Q: An aspartate on a target helix, paired with two binder arginines at once, marks this site. The target is a Propionispira cAMP-binding domain, from CRP or a regulatory subunit of cAMP-dependent protein kinases, and the binder is a 93-residue minibinder.

Target: MKSYSDFLVDVALFANIEKDKIDGMLDCLGTIKRSYKKGETIFLSGDPVLGVGILMSGSVQISQEDILGNQTILGQVLAGQIFAETIVCAGVEHSPVTTMALLDCEILFLQFKRLVTTCTSACQFHSQLIENMLQILAQKNLIMNRKNRLLSQRSIHEKLNQFFMDMIEQHGTYKFKISFSRNQLADYLCVDRSALSRALSKMQQNGKLNFKKNEFEIINL

Starting binder: DDDFDEEEEKEFNEAKAEFMTKMMKAFAKIRKKLEKGEISLEEALEELRKEFDKMKADLKKSVSPKVARFFVENYVDPLKEQKADRLLAIAQQ

Backbone model:
């Protein structure tokens, strides 16, 4: 892709930015293109990062190792998404996480801090990019707050009640599909999968909800 | 049953990553043609439908029927709607 603007105009960081302005912004941000093969490490925990990464193709796994060397998978980055923005915007010099290419990847790295420290030619672009980054970070914070609220519940029943109340609010209906498999839902709630299945079955038996696969109808929580 | 075993979770995650790459590239091409006036909104929506149908067919060949059904219903169909809405907004500008 000779120009990245056709792709980037649909990336959240560039929301409400005219496509013909994007190439100039990439120049101002000191954009670096990198390619990685499947299985290649992009950066290790403890490494400095090149900048805010935009995944153009492929997939990136984010993980963390504990002192015993045990790996925890924290998330996955898909095409059109950014990563390392928290590290860069928080001013952290050494990454707290490891990133690895799960498939062959093409990544653009942006020197996002240039907008804050040195910019002489793109002042009208500054505010929209900064606003977009604030929105991305704020939305991530709201998601983490909701998850913290769920995880603070002591019992699986309380966790499920809170989860379903959040789903009703989000969908605006008492009947909805969730985008989680049972394993994914159990991981999200930090509960045992078999215990989750038993709790859902019990709630259905007690007339609290009906479900089939990932479709739910909430009757009386 | 919506439970995925380890192999099914791996299939799902790889399919999701490959789908997102293909979708972003296909959408960028359609958007570019629409913005240049090379195609109408109706033509852009038809191209979008065709690209998504092709990606659904490829998915059904590469993963189990259970994984394919779950992925189509929960990711593919909602994203197609979202991208169609995006094309409408672009055409109204």
């Amino acid at each position: 892709m000779k120009s990245y603007s056709d792709f980037l105009v649909d990336v959240a960081l560039f929301a409400n930015i005219e496509k013909d302005k994007i190439d100039g912004m990439l120049d101002c941000l000191g954009t670096i293109k990198r390619s990685y093969k499947k299985g290649e490490t992009i950066f290790l925990s403890g490494d400095p990062v090149l900048g805010v990464g935009i995944l153009m193709s492929g997939s990136v796994q984010i993980s963390q190792e504990d002192i015993l060397g045990n790996q925890t998978i924290l998330g996955q980055v898909l095409a059109g998404q950014i990563f390392a923005e928290t590290i860069v915007c928080a001013g952290v010099e050494h990454s707290p996480v490891t990133t690895m290419a799960l498939l062959d990847c093409e990544i653009l790295f942006l020197q996002f801090k240039r907008l804050v420290t040195t910019c002489t030619s793109a002042c009208q672009f500054h505010s929209q990019l900064i606003e977009n980054m604030l929105q991305i970070l704020a939305q991530k914070n709201l998601i983490m707050n909701r998850k913290n609220r769920l995880l603070s519940q002591r019992s699986i029943h309380e966790k499920l009640n809170q989860f379903f109340m959040d789903m009703i609010e989000q969908h605006g209906t008492y009947k909805f599909k969730i985008s989680f498999s049972r394993n994914q839902l159990a991981d999200y709630l930090c509960v045992d999968r078999s215990a989750l299945s038993r709790a859902l079955s019990k709630m259905q038996q007690n007339g609290k909800l009906n479900f089939k696969k990932n479709e739910f109808e909430i009757i009386n929580l | 049953d919506d439970d995925f075993d380890e192999e099914e979770e791996k299939e799902f995650n790889e399919a999701k990553a490959e789908f997102m790459t293909k979708m972003m590239k296909a959408f960028a091409k359609i958007r570019k043609k629409l913005e240049k006036g090379e195609i109408s909104l109706e033509e852009a929506l038809e191209e979008l439908r065709k690209e998504f149908d092709k990606m659904k067919a490829d998915l059904k060949k590469s993963v189990s029927p259970k994984v394919a059904r779950f992925f189509v219903e929960n990711y593919v169909d909602p994203l197609k709607e979202q991208k169609a809405d995006r094309l409408l907004a672009i055409a109204q500008q």

How are changes to the binder judged?

A: Each mutant is built on the best design so far, the reference, and compared with it. All structures and outcomes are computed predictions about the interface, not measurements.

Q: True or false: D2Y+E9D+R69E binds about as well as the starting design?

A: True, predicted binding is about equal, so the reference stays. In the binder's opening loop, Y2 adds packing on target S181 and a backbone hydrogen bond with target R182. In helix 3, E69 turns a like-charge encounter with target K213 into a salt bridge, while position 9 in helix 1 remains peripheral. These contacts look favorable and don't explain the tie.

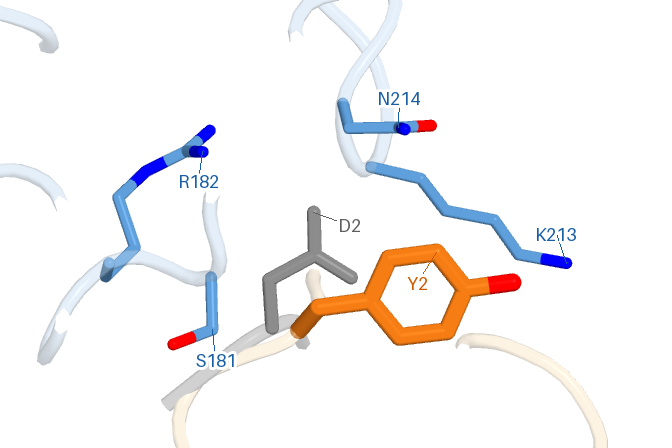
D2Y with target S181, R182, K213 and N214, showing the old side chain in gray, the new one in orange and target residues in blue. Throughout, dashed lines are the polar contacts of just the one model drawn; the text goes by what most predictions agree on, which may be fewer bonds.

Q: Is D2Y+N13R+E18I a good or a bad idea for binding?

A: A good one: predicted affinity rises, and this becomes the reference. Y2 again bonds backbone to backbone with target R182. In helix 1, the backbone of R13 hydrogen-bonds to target Q76, which N13 only grazes, while I18, like E18, just brushes target L103. Binder F12 also settles against target Q184. No single change can take the credit.

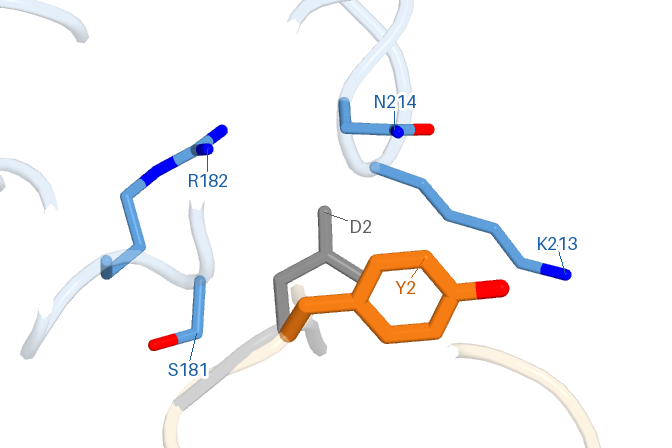
D2Y beside target S181, R182, K213 and N214.

Q: Does F27M+A28K+E35D gain affinity?

A: No, predicted affinity falls sharply. All three sit in helix 1. M27 loses the contact that F27 makes with target D10, and K28 presses against target D6. D35 keeps the salt bridge to target K19 but brings its negative charge near target D6. Lost packing, crowding and repulsion could each contribute.

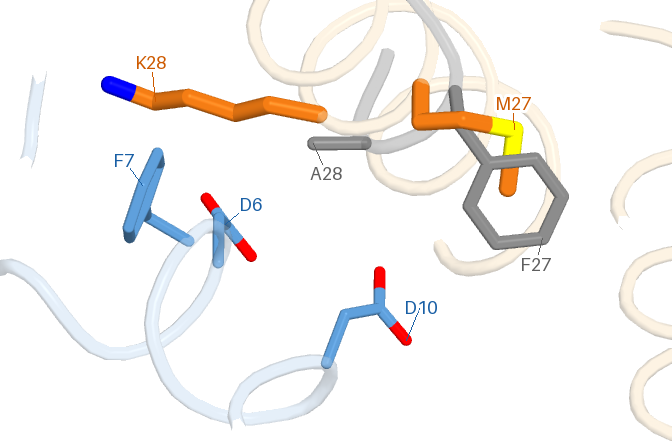
A28K and F27M with target D6, F7 and D10.

Q: Is M24F a tighter or a looser binder than the reference?

A: Looser, as modelled. M24, in helix 1, lies against target F7 and A79. The ring keeps both and also reaches target D10, V11 and G80, so the contacts alone don't explain the loss. Touching more of the target need not mean fitting it better.

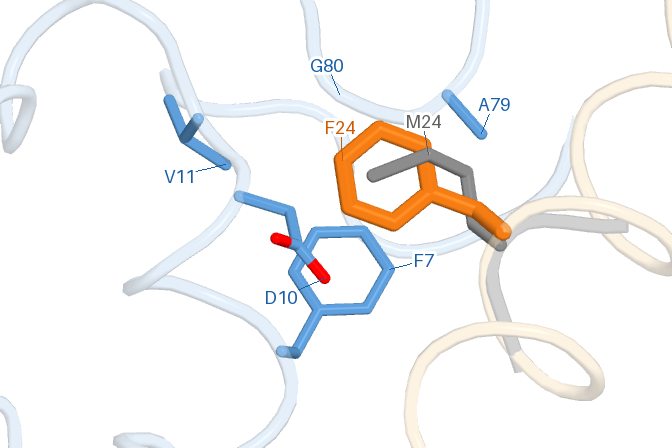
M24F among target F7, D10, V11, A79 and G80.

Q: Would A28L impair recognition of the target?

A: Yes, severely, according to the prediction. A28 hardly reaches target D6, whereas leucine rests on it, and neighboring binder F27 loses its contact with target D10. New packing by binder A17 and I18 on target L103 doesn't compensate. Since A28K also belongs to a much poorer mutant, this spot probably has little room for bulk.

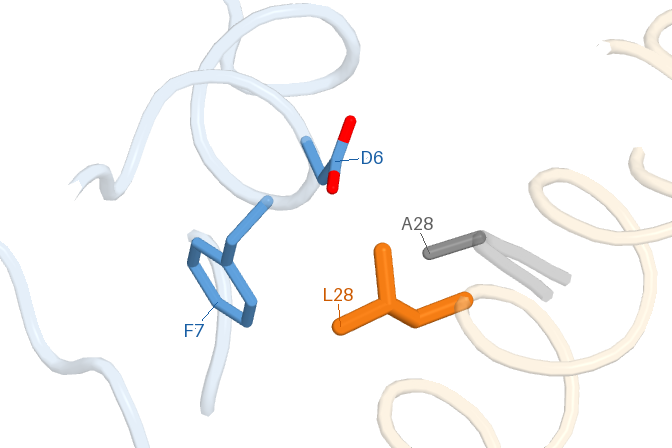
A28L next to target D6 and F7.

Q: Should A17G be considered a downgrade?

A: No, it is a predicted upgrade and the new reference. A17, in helix 1, sits against target S59. Glycine lightly skims target G58, S59, Q76, L78 and L103, and binder I18 now nestles against that L103. Glycine usually costs helix stability, but removing the methyl group may let this helix seat more comfortably.

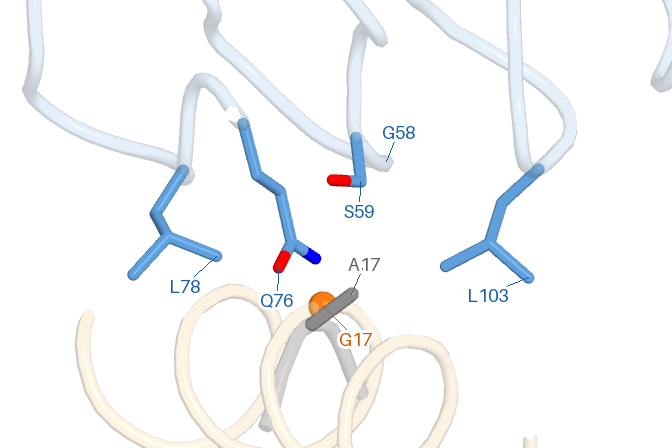
A17G facing target G58, S59, Q76, L78 and L103.

Q: R86E and the reference bind about equally: true or false?

A: False; the mutant is predicted to bind far worse. R86, in helix 3, forms a salt bridge with target D10. The mutant cannot be placed reliably on the target, so its contacts are unknown, but facing an aspartate with a glutamate plausibly turns attraction into repulsion.

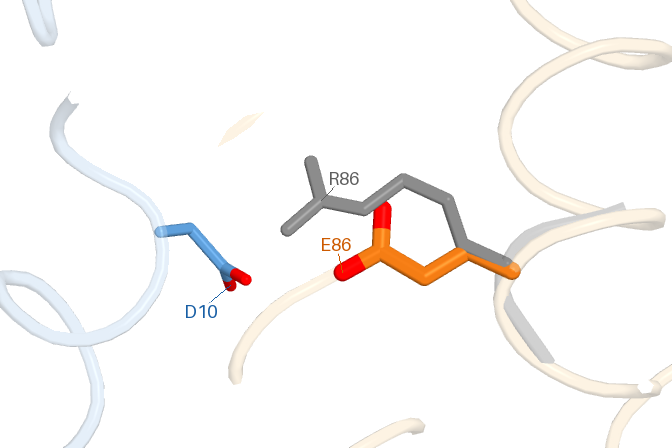
R86E near target D10, with the mutant laid onto the reference's pose.

Q: F4L: good idea or bad?

A: Neither; modelled binding holds steady, and F4 stays. Leucine gives up the ring's contact with target S181 but keeps this loop's backbone hydrogen bond to target N183, which needs no particular side chain. Binder D3 gains a hydrogen bond to the backbone of that N183 and binder E9 leans on target Q184, perhaps offsetting the loss.

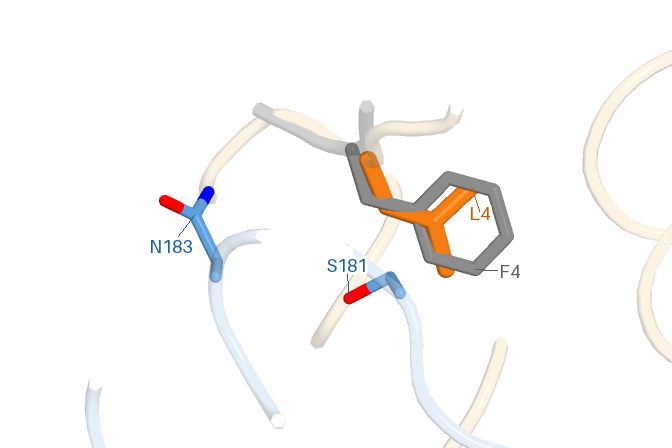
F4L beside target S181 and N183.

Q: Is E9L+K25Y+R31K a gain in affinity?

A: No, it lowers computed affinity. Along helix 1, Y25 gains packing on target F7 and M56, plus a hydrogen bond to the latter's backbone. However, L9 cannot make the hydrogen bonds from E9 to target S181 and Q184. K31 keeps the salt bridge to target D10 but leaves target V9, and binder F27 slips off D10. The losses apparently outweigh the new contacts.

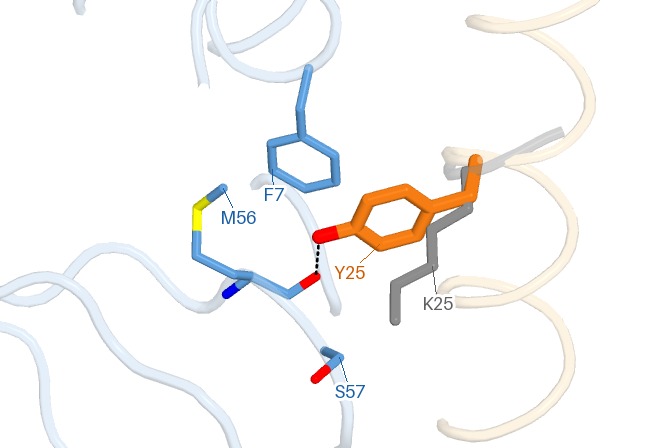
K25Y with target F7, M56 and S57.

Q: Does F4W+E9K+F27I bind more tightly or more loosely?

A: Much more loosely, by prediction. Neither W4 nor K9 holds a lasting contact, so their hydrogen bonds to target S181, N183 and Q184 disappear, and I27 scarcely reaches target D10. Binder Y2 also loses its bond with target R182, and binder F70 leaves target F180 and S181. With several patches disturbed, the blame can't be assigned to one change.

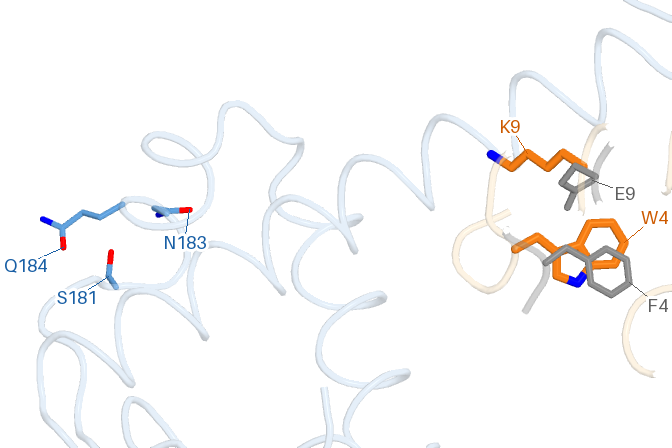
F4W and E9K with target S181, N183 and Q184.

Q: Is it true that F12Q+R13E+M24F would impair recognition?

A: No, recognition is expected to stay steady, and the reference is kept. Position 12 still only grazes target Q184. E13 retains the backbone hydrogen bond to target Q76 while its packing moves to target L102. F24 makes the same contacts as in the single mutant, so the other changes or the G17 now present may offset its cost.

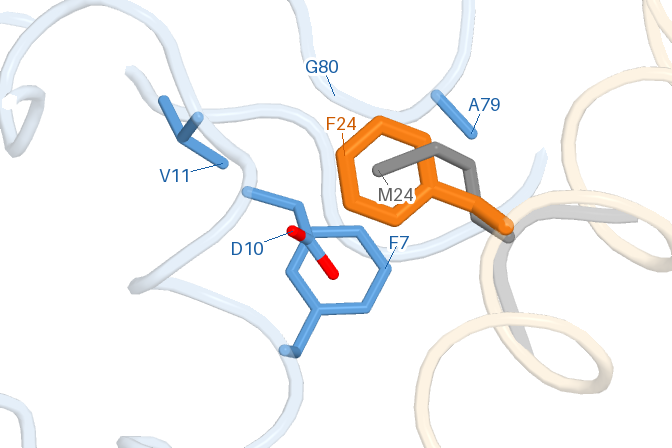
M24F against target F7, D10, V11, A79 and G80.

Q: Does Y2I+F27K+E35P count as a downgrade?

A: Yes, a large predicted one, with no dependable bound arrangement. In the reference, Y2 bonds with the backbone of target R182, F27 covers target D10, and E35 pairs with target K19. The mutant removes both rings and that negative charge, and proline may disrupt helix 1, but these effects can't be separated.

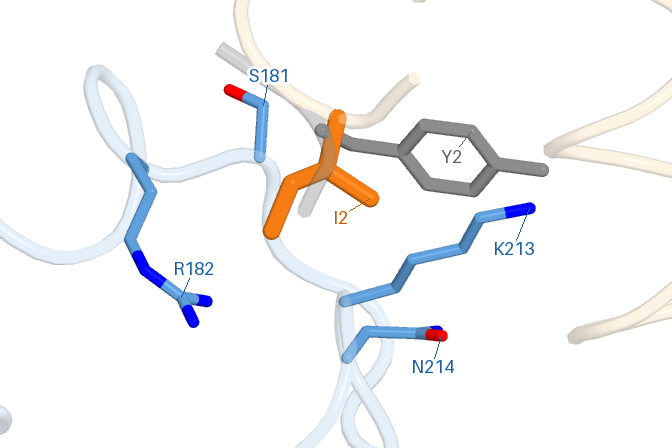
Y2I with target S181, R182, K213 and N214.

Q: True or false: F12Y binds about as well as the reference?

A: True in the prediction, so F12 stays. Either ring at this helix 1 position only brushes target Q184, and the added hydroxyl finds no partner on the target. That suggests a position at the rim of the interface.

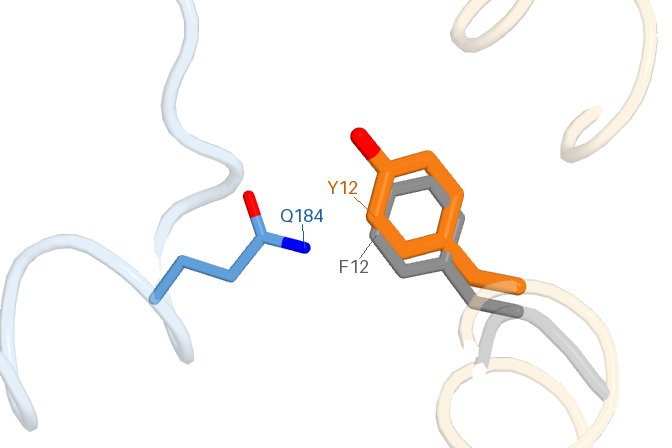
F12Y near target Q184.

Q: Is F27L good or bad for binding?

A: Bad; predicted binding drops. Leucine still lies against target D10, so simply keeping that contact isn't enough. The broad, flat ring probably fits this surface better, which agrees with the poorer mutants carrying methionine, isoleucine or lysine here, although only F27L isolates the position.

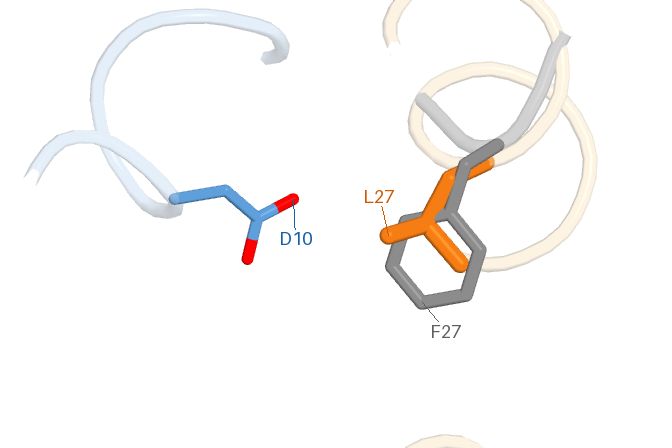
F27L against target D10.

Q: Does F12K+R31I+R86H improve affinity?

A: No, expected affinity drops steeply, and the binder's placement becomes uncertain. F12 is marginal in the reference, but R31 and R86 both form salt bridges with target D10. Isoleucine is uncharged and histidine is shorter and mostly neutral, so leaving that aspartate without its partners is the likely cause.

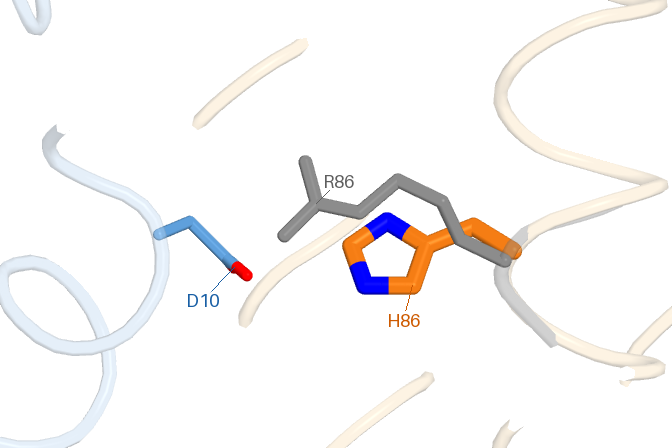
R86H near target D10, with the mutant superimposed on the reference's pose.

Q: Tighter or looser with E9D+K16L+M24F?

A: Tighter, as computed, and this becomes the reference. In helix 1, L16 replaces lysine against target L78, giving a hydrophobic residue a hydrophobic partner. The shorter D9 loses the hydrogen bonds to target S181 and Q184. F24 meets target F7, D10, V11 and G80 but leaves A79, and binder R31 comes off target V9. K16L is a tempting explanation, since the other two changes appear earlier without a gain, but no mutant isolates it.

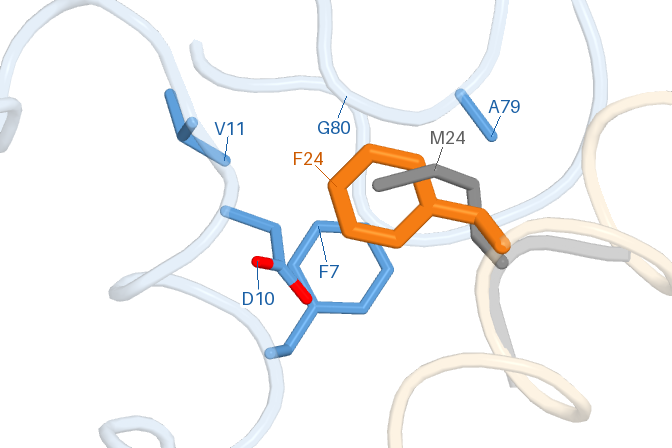
M24F alongside target F7, D10, V11, A79 and G80.

Q: Would K80F harm recognition?

A: No, predicted recognition is about unchanged, and K80 stays. Neither side chain at this helix 3 position keeps contact with the target. Binder Y75 gains a hydrogen bond to the backbone of target S179, without evident benefit.

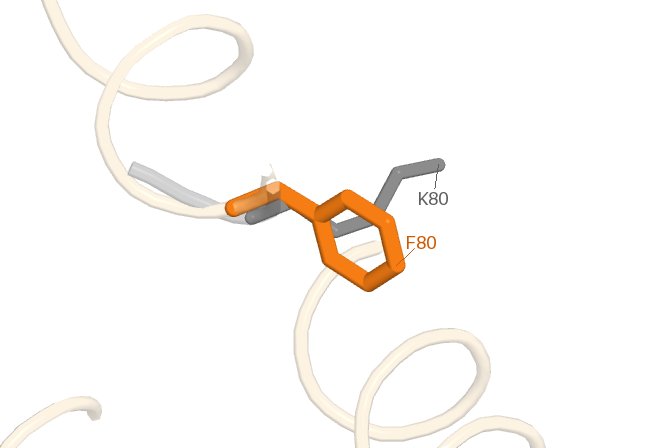
K80F, with no target residue close enough to be drawn.

Q: Is F12Q+M20A+R69E a step down from the reference?

A: Yes, the prediction is a downgrade. A20, in helix 1, still touches target L78, while Q12 and E69 hold no stable contact. The binder shifts: its F71 and Y75 reach target L78 and its K83 bonds to the backbone of target D10, but Y2 loses target R182, K213 and N214. It may be moving to fill the space left by methionine, though M20A isn't tested alone.

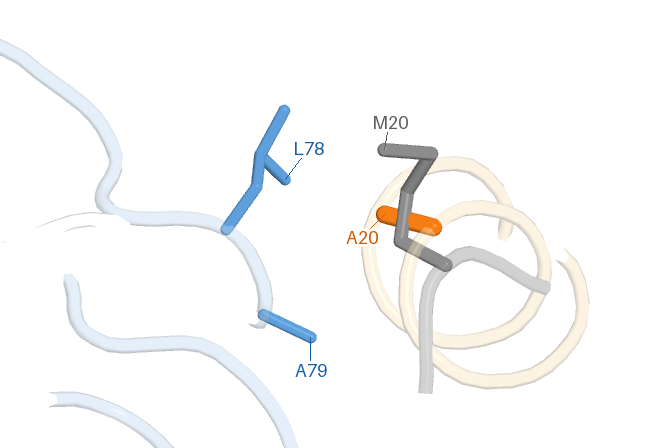
M20A beside target L78 and A79.

Q: Which design is best overall?

A: The one carrying D2Y+E9D+N13R+K16L+A17G+E18I+M24F. It is predicted to bind far better than the start, with a confidently modelled interface.

Final binder: DYDFDEEEDKEFREALGIFMTKMFKAFAKIRKKLEKGEISLEEALEELRKEFDKMKADLKKSVSPKVARFFVENYVDPLKEQKADRLLAIAQQ

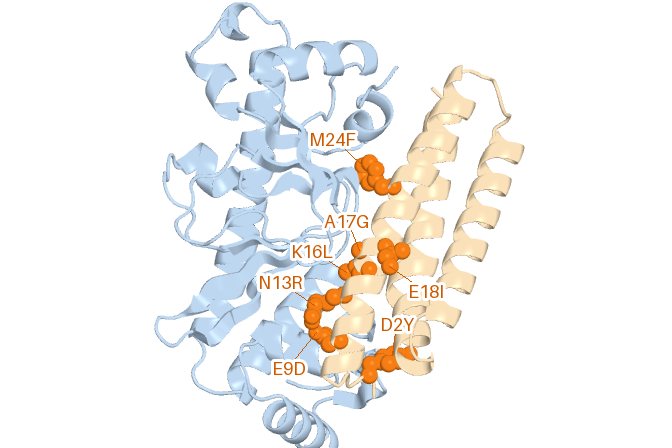
The whole final complex, with the target pale blue, the binder pale orange and side chains that differ from the start as orange spheres.

Q: What does this target want from a binder?

A: Around target D10, the predictions favor arginines at binder positions 31 and 86, phenylalanine at 27 and a small residue at 28, with binder K32 pairing with target D6. Along helix 1 they favor glycine at 17. The best design also sets hydrophobic L16 and M20 against target L78 and I18 against target L103, though their separate contributions are unproven. Binder F24 is accepted only in combination.

At the other patch, the favored design holds its opening loop against target S181 to N183 through the backbones and rings of Y2 and F4, with leucine tolerated at 4. Binder D1 and D3 pair with target R182 and R193, while binder F70 rests on target F180.

The predictions argue against a negative charge at 86, removing both arginines, replacing the ring at 27 or adding bulk at 28, and, less certainly, against shrinking M20. Extra contacts alone are a poor guide, especially when they displace existing ones.